Biochemist: What is the starting design, and how does it sit on its target?

The target, an endolysin: METSNNGINLIKSFESLSLKAYPDPKTGGKPYTIGWGTTVYPSGMPVKATDVCTAVQAESYLKHDLARFEDDVMKAVRVPLSQYQFDALVSFFYNLGYSKVKDSTMLKMLNAGNYSGAADQLLRWVSPGSAVEKGLRRRREAERKLFLSC

The starting 79-residue minibinder: DEEDEEVENGNYRLTIREMRELLKKILRRAARREGRSDGEADAYAEERFRKIPKETYPQPLNWLVRYEARHGDGDEESQ

Here is the predicted structure of the unmutated complex.
């Protein structure tokens, strides 16, 4: 399965586009980021400090970046997924990383056939007490809504 | 007046001034996770923050939001 435009647009709505490379805010340098969050191009080459791209390239890079997370969803989930459900989970895995969610109650419920319970579990992943909790809650609610779109 | 301009995406709607404070909070917390003292974390956050051009704040802010999501405490049992 591949992420549809519904999933791509969801991810974009919670990210920012940069047509110019910018430094990692923690290191002040590498790895550099461009587009919707790309640090390594489809070629395997790292983003360089002076790189630029177009909006069309940025979306192409995002789609390539998602391939790993699409694979993670397909390997982690042992029950059928609609395109809506797949898109929502790709967004969720993209934001949190598979290693953080691999032993989650969300995946356990989903793999037991409890789709609605799994959807509700998404709302727990908001970094409670952090300065970013409110924003993450908005993102989880959007992912839950997409997941339940049938 | 520039400091009162709002920037919005799905994660937030903040003035430039508010974005500064959020960037600093996230950088400070990242430094604390790496074992720095409160004073060291404050100094680190100020030093890193000063190197971020304000016209680019949405990009590093969204990067740091994702960093917090991946490293945050108090989520469900997975830590």
């Amino acid at each position: 399965m591949e992420t549809s435009n519904n999933g791509i647009n969801l991810i974009k709505s919670f990210e920012s586009l940069s047509l110019k490379a910018y430094p990692d805010p923690k290191t002040g340098g590498k790895p550099y980021t461009i587009g919707w969050g790309t640090t390594v191009y489809p070629s395997g080459m790292p983003v360089k400090a002076t790189d630029v791209c177009t909006a069309v390239q940025a979306e192409s890079y995002l789609k390539h970046d998602l391939a790993r997370f699409e694979d993670d969803v397909m390997k982690a989930v042992r029950v059928p997924l609609s395109q809506y459900q797949f898109d929502a989970l790709v967004s969720f895995f993209y934001n949190l990383g598979y290693s953080k969610v691999k032993d989650s109650t969300m995946l356990k419920m989903l793999n037991a056939g409890n789709y609605s319970g799994a959807a509700d579990q998404l709302l727990r992943w908001v970094s409670p007490g952090s300065a970013v909790e409110k924003g993450l809650r908005r993102r989880r609610e959007a992912e839950r809504k997409l997941f339940l779109s049938c | 007046d520039e400091e009162d301009e709002e920037v919005e995406n799905g994660n937030y709607r903040l003035t430039i001034r508010e974005m500064r404070e959020l960037l600093k909070k996230i950088l400070r917390r990242a430094a604390r996770r790496e074992g720095r003292s409160d004073g060291e974390a404050d100094a680190y956050a100020e030093e890193r923050f000063r190197k971020i051009p304000k016209e680019t704040y949405p990009q590093p802010l969204n990067w740091l939001v994702r960093y917090e999501a991946r490293h945050g405490d108090g989520d469900e049992e997975s830590q």

Structural biologist: The binder's third helix runs from the target's Glu15–Pro25 region toward Leu96 and Val132. Its first two helices meet target Lys26, an early loop lies by target Phe14, and its tail reaches target Trp125. All structures and effects on binding here are computed, presumably reasonable guesses rather than measurements.

Biochemist: Taking that as the current lead, would R66S/E76L strengthen its grip?

Structural biologist: No, predicted binding stays roughly where it is, so the lead stands. Binder Ser66 trades a salt bridge with target Glu15 for a hydrogen bond to Asn95. Leu76 loses the glutamate's hold on target Thr105 and Trp125. New contacts from binder Asn9 may compensate.

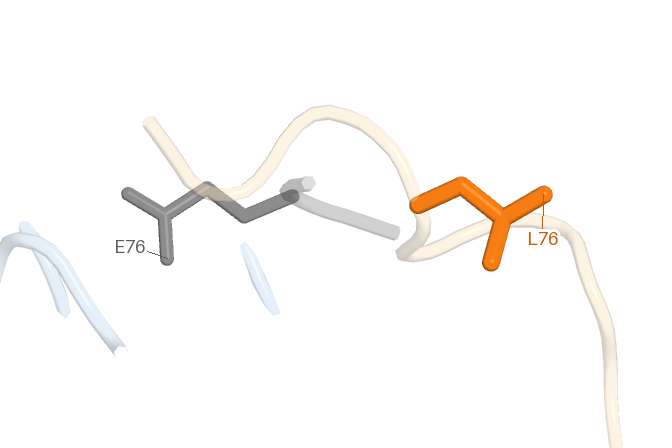
E76L, with the old binder laid onto the new pose, the old side chain gray and the new orange; target residues, otherwise blue, are too distant to be drawn. Each close-up shows one of several predicted models, with close polar atoms joined by dashes; a bond that most other predictions lack is treated as absent in the text.

Biochemist: Should E68G/E77T bind worse than the current lead?

Structural biologist: No, it should bind about the same. Binder Gly68 gives up packing on target Val132 but keeps its hydrogen bond to Ser127, which needs only backbone. Thr77 merely grazes target Arg124, replacing a glutamate with no steady partner.

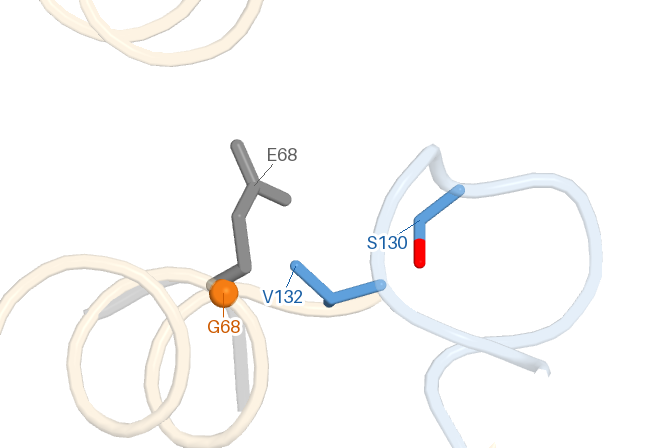
E68G beside target Ser130 and Val132.

Biochemist: Would you expect P60A/E76P to destabilise the complex?

Structural biologist: No, it is predicted to be stabilised, and this becomes the current lead. Binder Ala60 keeps target Pro25 but leaves Tyr22, which binder Thr56 picks up. Pro76 trades hydrogen bonds to target Thr105 for packing on Arg124 and Trp125, while binder Glu77 reaches target Ser104. Proline's rigid ring may settle the tail, though either edit could be responsible.

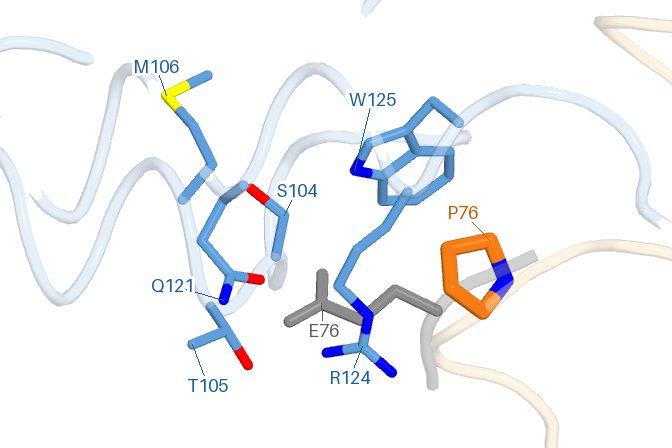
E76P beside target Thr105, Arg124 and Trp125.

Biochemist: Does A69Y/H71R leave binding unchanged?

Structural biologist: No, predicted binding goes down, so we drop it. Binder Ala69 packs on target Leu136; tyrosine adds Leu96, Trp125 and Ser127, plus hydrogen bonds to target backbone. Arg71 loses histidine's faint touch on target Lys100. The added contacts don't explain the decline, though a large ring could crowd this site.

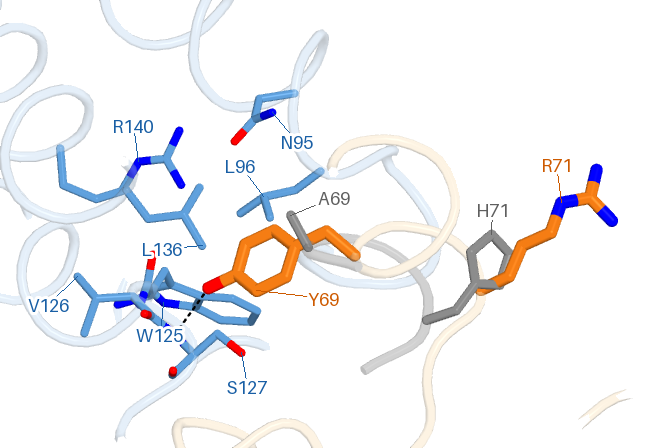
A69Y/H71R with target Leu96, Trp125, Ser127 and Leu136.

Biochemist: If Q59N/R66K were the only difference from the current lead, would binding remain the same?

Structural biologist: Yes, in the prediction, so the lead stays. The shorter binder Asn59 packs less widely but still hydrogen-bonds to the backbone of target Leu17, and adds Ser16. Lys66 exchanges the salt bridge to target Glu15 for a hydrogen bond to Tyr94. That bridge again looks replaceable.

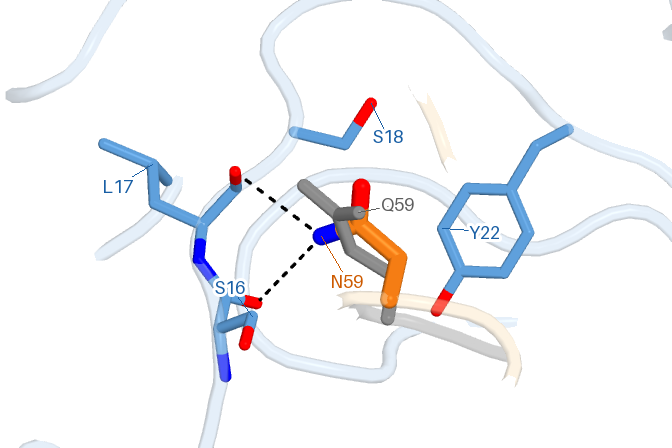
Q59N beside target Ser16, Leu17, Ser18 and Tyr22.

Biochemist: Would N11L/Y12F tighten the grip?

Structural biologist: Yes, predicted binding strengthens, and both edits join the lead. Binder Asn11 hydrogen-bonds to the backbone of target Phe14; leucine instead packs across Phe14, Gly135 and Arg139, and its backbone bonds to Arg138. Phe12 rests on target Gly135 as tyrosine does. Burying nonpolar surface here plausibly helps, although neither edit is tested alone.

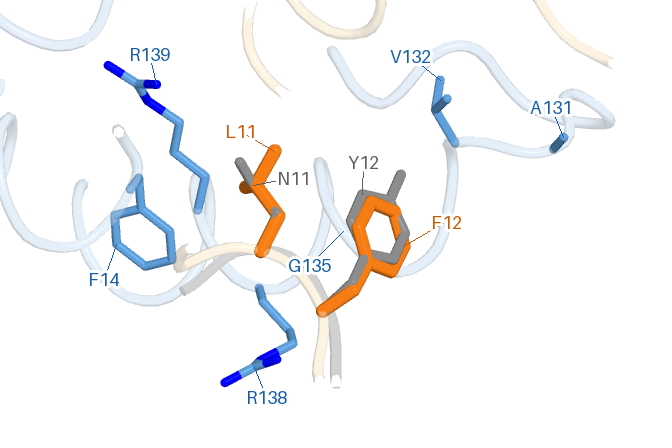
N11L/Y12F beside target Phe14, Gly135, Arg138 and Arg139.

Biochemist: Should F12Y/W63S bind less well?

Structural biologist: No, it is expected to match the current lead, which stays. Binder Tyr12 slips off target Gly135. Ser63 keeps only target Pro25 from tryptophan's spread over Asp24, Pro25 and Lys26. Binder Leu64 now meets target Lys26, perhaps covering for the missing ring.

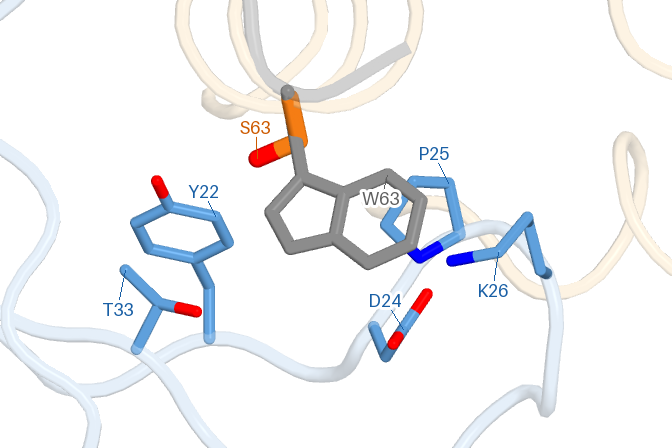
W63S beside target Asp24, Pro25 and Lys26.

Biochemist: Would A60Y/E68D destabilise the complex?

Structural biologist: Yes, it is likely destabilised, and neither edit stays. Binder Tyr60 extends from target Pro25 to Tyr22 and Pro23, hydrogen-bonding to the latter's backbone, while Asp68 loses slight contacts with target Ser127 and Val132. Binder Ile26 and Leu27 also lose packing, so the bulkier residue may displace the first helix.

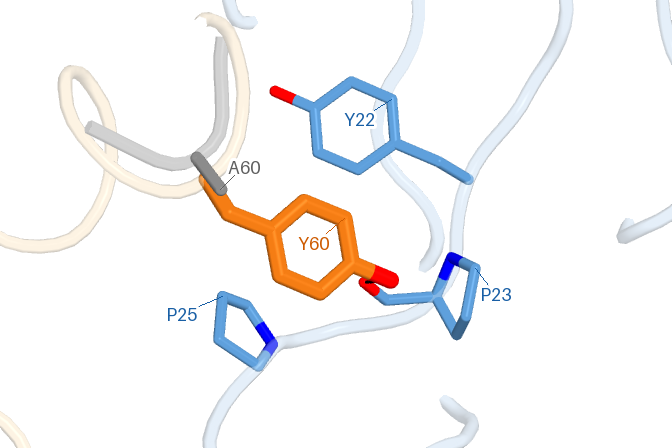
A60Y beside target Tyr22, Pro23 and Pro25.

Biochemist: Does K51E/A60R leave binding as it is?

Structural biologist: No, computed binding falls, so the lead stands. Binder Glu51 loses lysine's packing on target Gly28. Arg60 reaches the same target residues as Tyr60, while binder Arg48 and Pro53 lose contacts nearby. Both large replacements at 60 accompany a decline, suggesting limited room, but each has a companion edit.

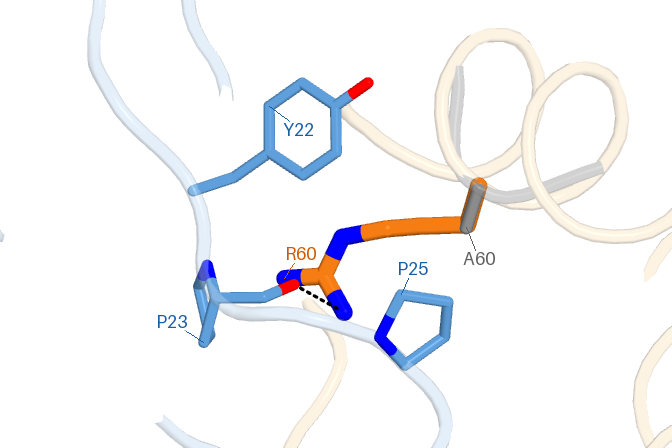
A60R beside target Tyr22, Pro23 and Pro25.

Biochemist: With only F12L/Q59K changed, would binding remain the same?

Structural biologist: No, it is predicted to decrease, and we drop both. Binder Leu12 only brushes target Gly135, where phenylalanine packs. Lys59 keeps glutamine's packing but loses the hydrogen bond to target Leu17's backbone. Asparagine preserves that bond, so an amide may suit this position. Binder Val65 and Ala69 also leave target Leu136.

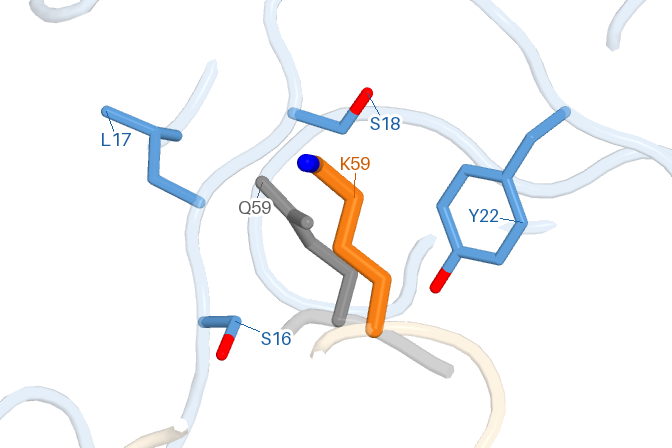
Q59K beside target Ser16, Leu17, Ser18 and Tyr22.

Biochemist: Would E8D/R48M strengthen the hold on the target?

Structural biologist: Yes, by prediction, making this the current lead. Binder residue 8 has no steady partner either way. Met48 loses arginine's hydrogen bond to target Lys26's backbone but still packs on Lys26 and Thr27. Removing a positive charge beside that lysine may help, as may new bonds from binder Asn62 to the backbone of target Phe14 and Ser16.

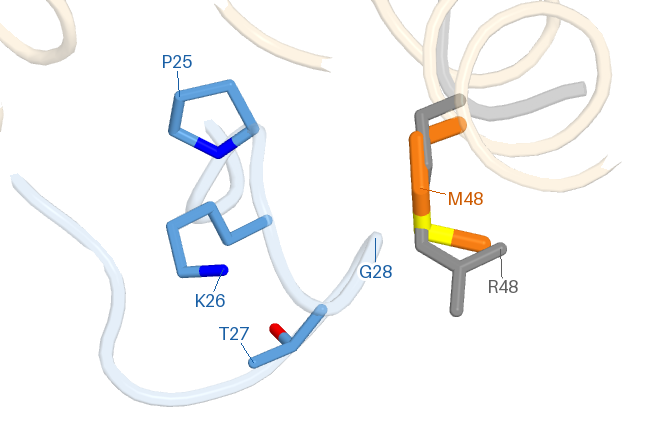
R48M beside target Pro25, Lys26, Thr27 and Gly28.

Biochemist: Should G10F/E77W bind worse than that lead?

Structural biologist: Yes, far worse in the prediction, so it is discarded. Binder Phe10 packs on target Ser13 and Phe14 but loses glycine's backbone bond to Arg138. By now binder Glu77 hydrogen-bonds to target Thr105 and forms a salt bridge with Arg124; tryptophan does neither. Binder Asn62 loses its new bonds too. Extra packing apparently cannot replace these polar links.

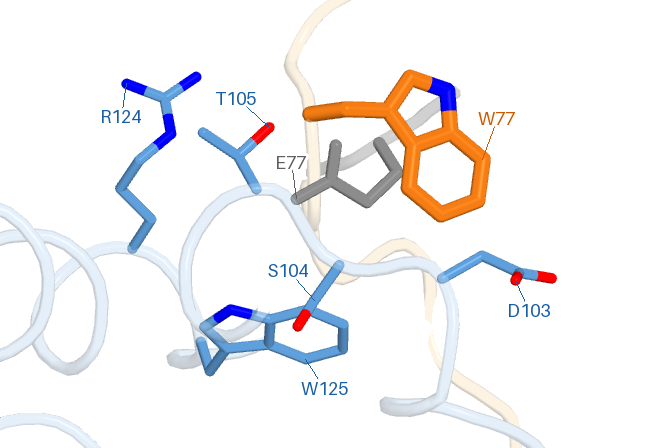
E77W beside target Ser104, Thr105, Arg124 and Trp125.

Biochemist: Would you expect T56N/P58V to destabilise the complex?

Structural biologist: No, it is likely stabilised, and both edits carry forward. Binder Asn56 packs on target Tyr22 as threonine does, and Val58, like proline, just skims target Ser16. Those contacts don't explain the gain. Elsewhere, binder Asp8 forms a salt bridge with target Arg138, which may contribute.

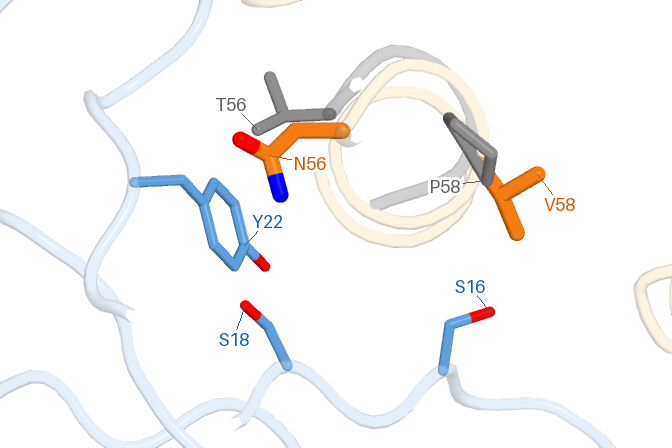
T56N/P58V beside target Ser16, Ser18 and Tyr22.

Biochemist: Does R13T/Y67H leave binding unchanged?

Structural biologist: Yes, essentially unchanged as modelled, so the lead holds. Binder residue 13 only grazes target Arg138 in either form. His67 keeps tyrosine's packing on target Lys26 and adds a hydrogen bond, without evident benefit. Either ring seems able to lie against the lysine.

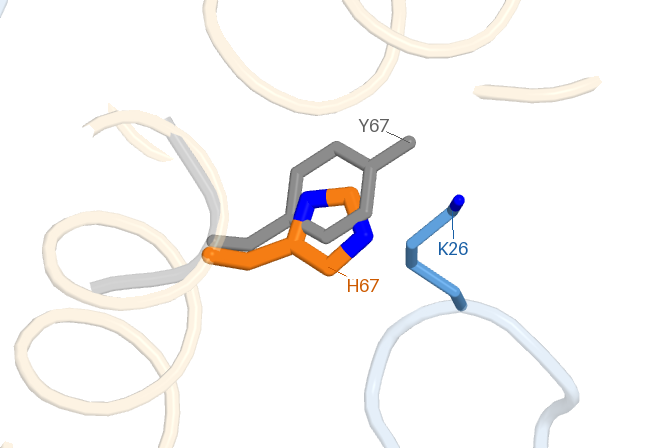
Y67H beside target Lys26.

Biochemist: If E21Q/L23I were the only difference, would binding stay the same?

Structural biologist: Yes, it should, and the lead stays. Both positions lie in the binder's first helix, without steady target contacts before or after. Binder Asn62 loses contacts with target Phe14 and Glu15 at no apparent cost.

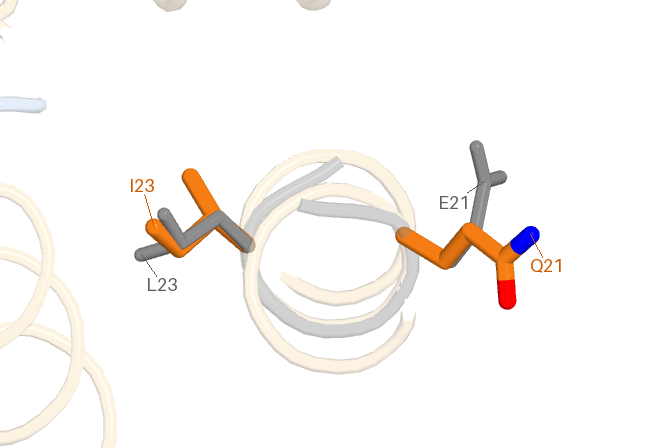
E21Q/L23I, with no target residue near enough to draw.

Biochemist: Would R13T/G39E improve the grip?

Structural biologist: No, predicted binding stays about level, so neither is adopted. Binder Thr13 again just brushes target Arg138. Position 39, in the binder's second helix, has no steady target contact as glycine or glutamate, so the added charge presumably has little to act on.

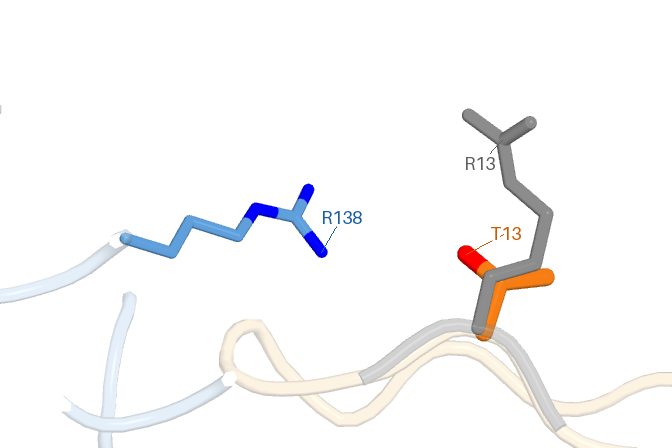
R13T beside target Arg138.

Biochemist: Should R13T/E47K bind worse than the current lead?

Structural biologist: No, about the same is expected, and the lead stands. Binder Thr13 remains marginal, and the charge reversal at 47 involves no steady target contact. Binder Arg70 loses a backbone bond to target Lys100 without a clear penalty.

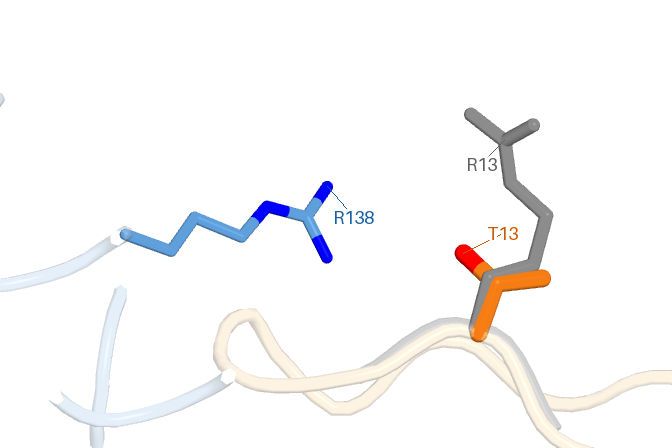
R13T near target Arg138.

Biochemist: Would W63S/D75N destabilise the complex?

Structural biologist: No, stability likely stays the same, as does the lead. Binder Ser63 again retains only target Pro25, with binder Leu64 stepping in at target Lys26. Asn75 packs on target Lys100 and Trp125 like aspartate, suggesting the negative charge is dispensable here.

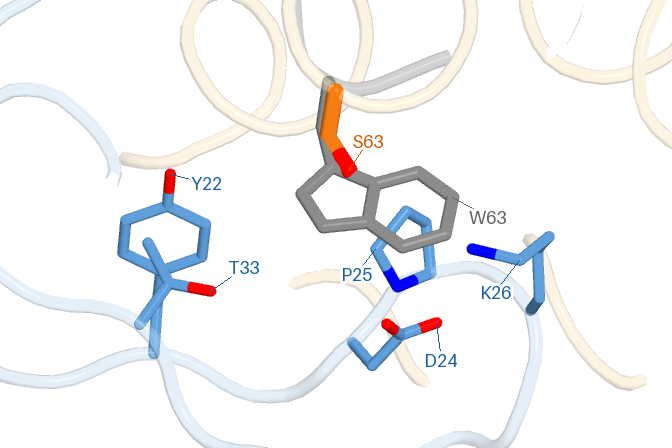
W63S near target Asp24, Pro25 and Lys26.

Biochemist: Does L27A/Y44H leave binding unchanged?

Structural biologist: No, predicted binding drops sharply, so we reject it. Binder Ala27 loses leucine's packing on target Lys26, while His44 keeps tyrosine's hydrogen bond to that residue's backbone. Farther off, binder Asp8 and Gly10 release target Arg138, and Leu11 leaves Gly135. Shrinking these two helix residues may disturb how the whole binder sits.

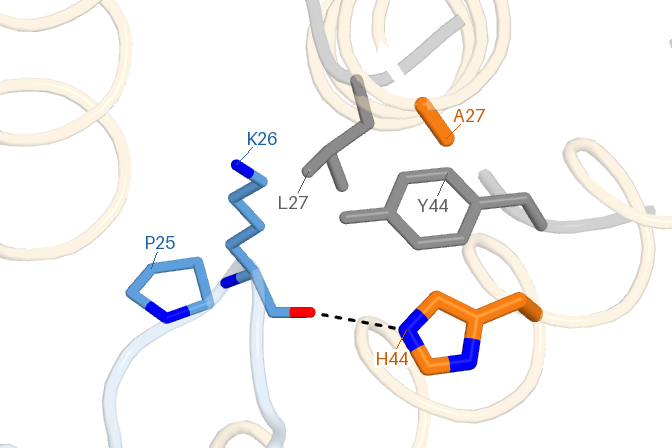
L27A/Y44H beside target Pro25 and Lys26.

Biochemist: Which design comes out best overall?

Structural biologist: The one carrying E8D/N11L/Y12F/R48M/T56N/P58V/P60A/E76P. It is predicted to bind far better than the start, with a confidently modelled interface.

Its sequence is: DEEDEEVDNGLFRLTIREMRELLKKILRRAARREGRSDGEADAYAEEMFRKIPKENYVQALNWLVRYEARHGDGDPESQ

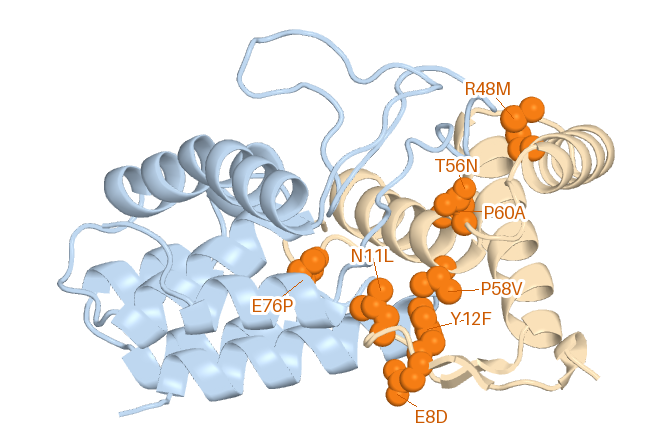
The final complex, with the target pale blue, the binder pale orange and side chains that differ from the start as orange spheres.

Biochemist: So what does this target want from a binder?

Structural biologist: Since the edits come in pairs, individual preferences are inferences. The predictions favor nonpolar binder Leu11 and an aromatic residue at 12 near target Phe14 and Gly135, with Asp8 and Gly10 holding target Arg138. Around target Lys26, they favor binder Leu27, Tyr44 and uncharged Met48. Along the third helix, they favor an amide at 59 for target Leu17's backbone, and small residues at 60 and 69 against target Pro25 and Leu136. In the tail, they favor binder Pro76 on target Trp125, and Glu77 pairing with target Arg124 and Thr105.

Binder positions 13, 63, 66, 67 and 75 tolerate the replacements tried. The predictions argue against bulk at 60 or 69, large aromatics at 10 and 77 together, and shrinking 27 and 44 together. Added contacts alone do not promise better predicted binding.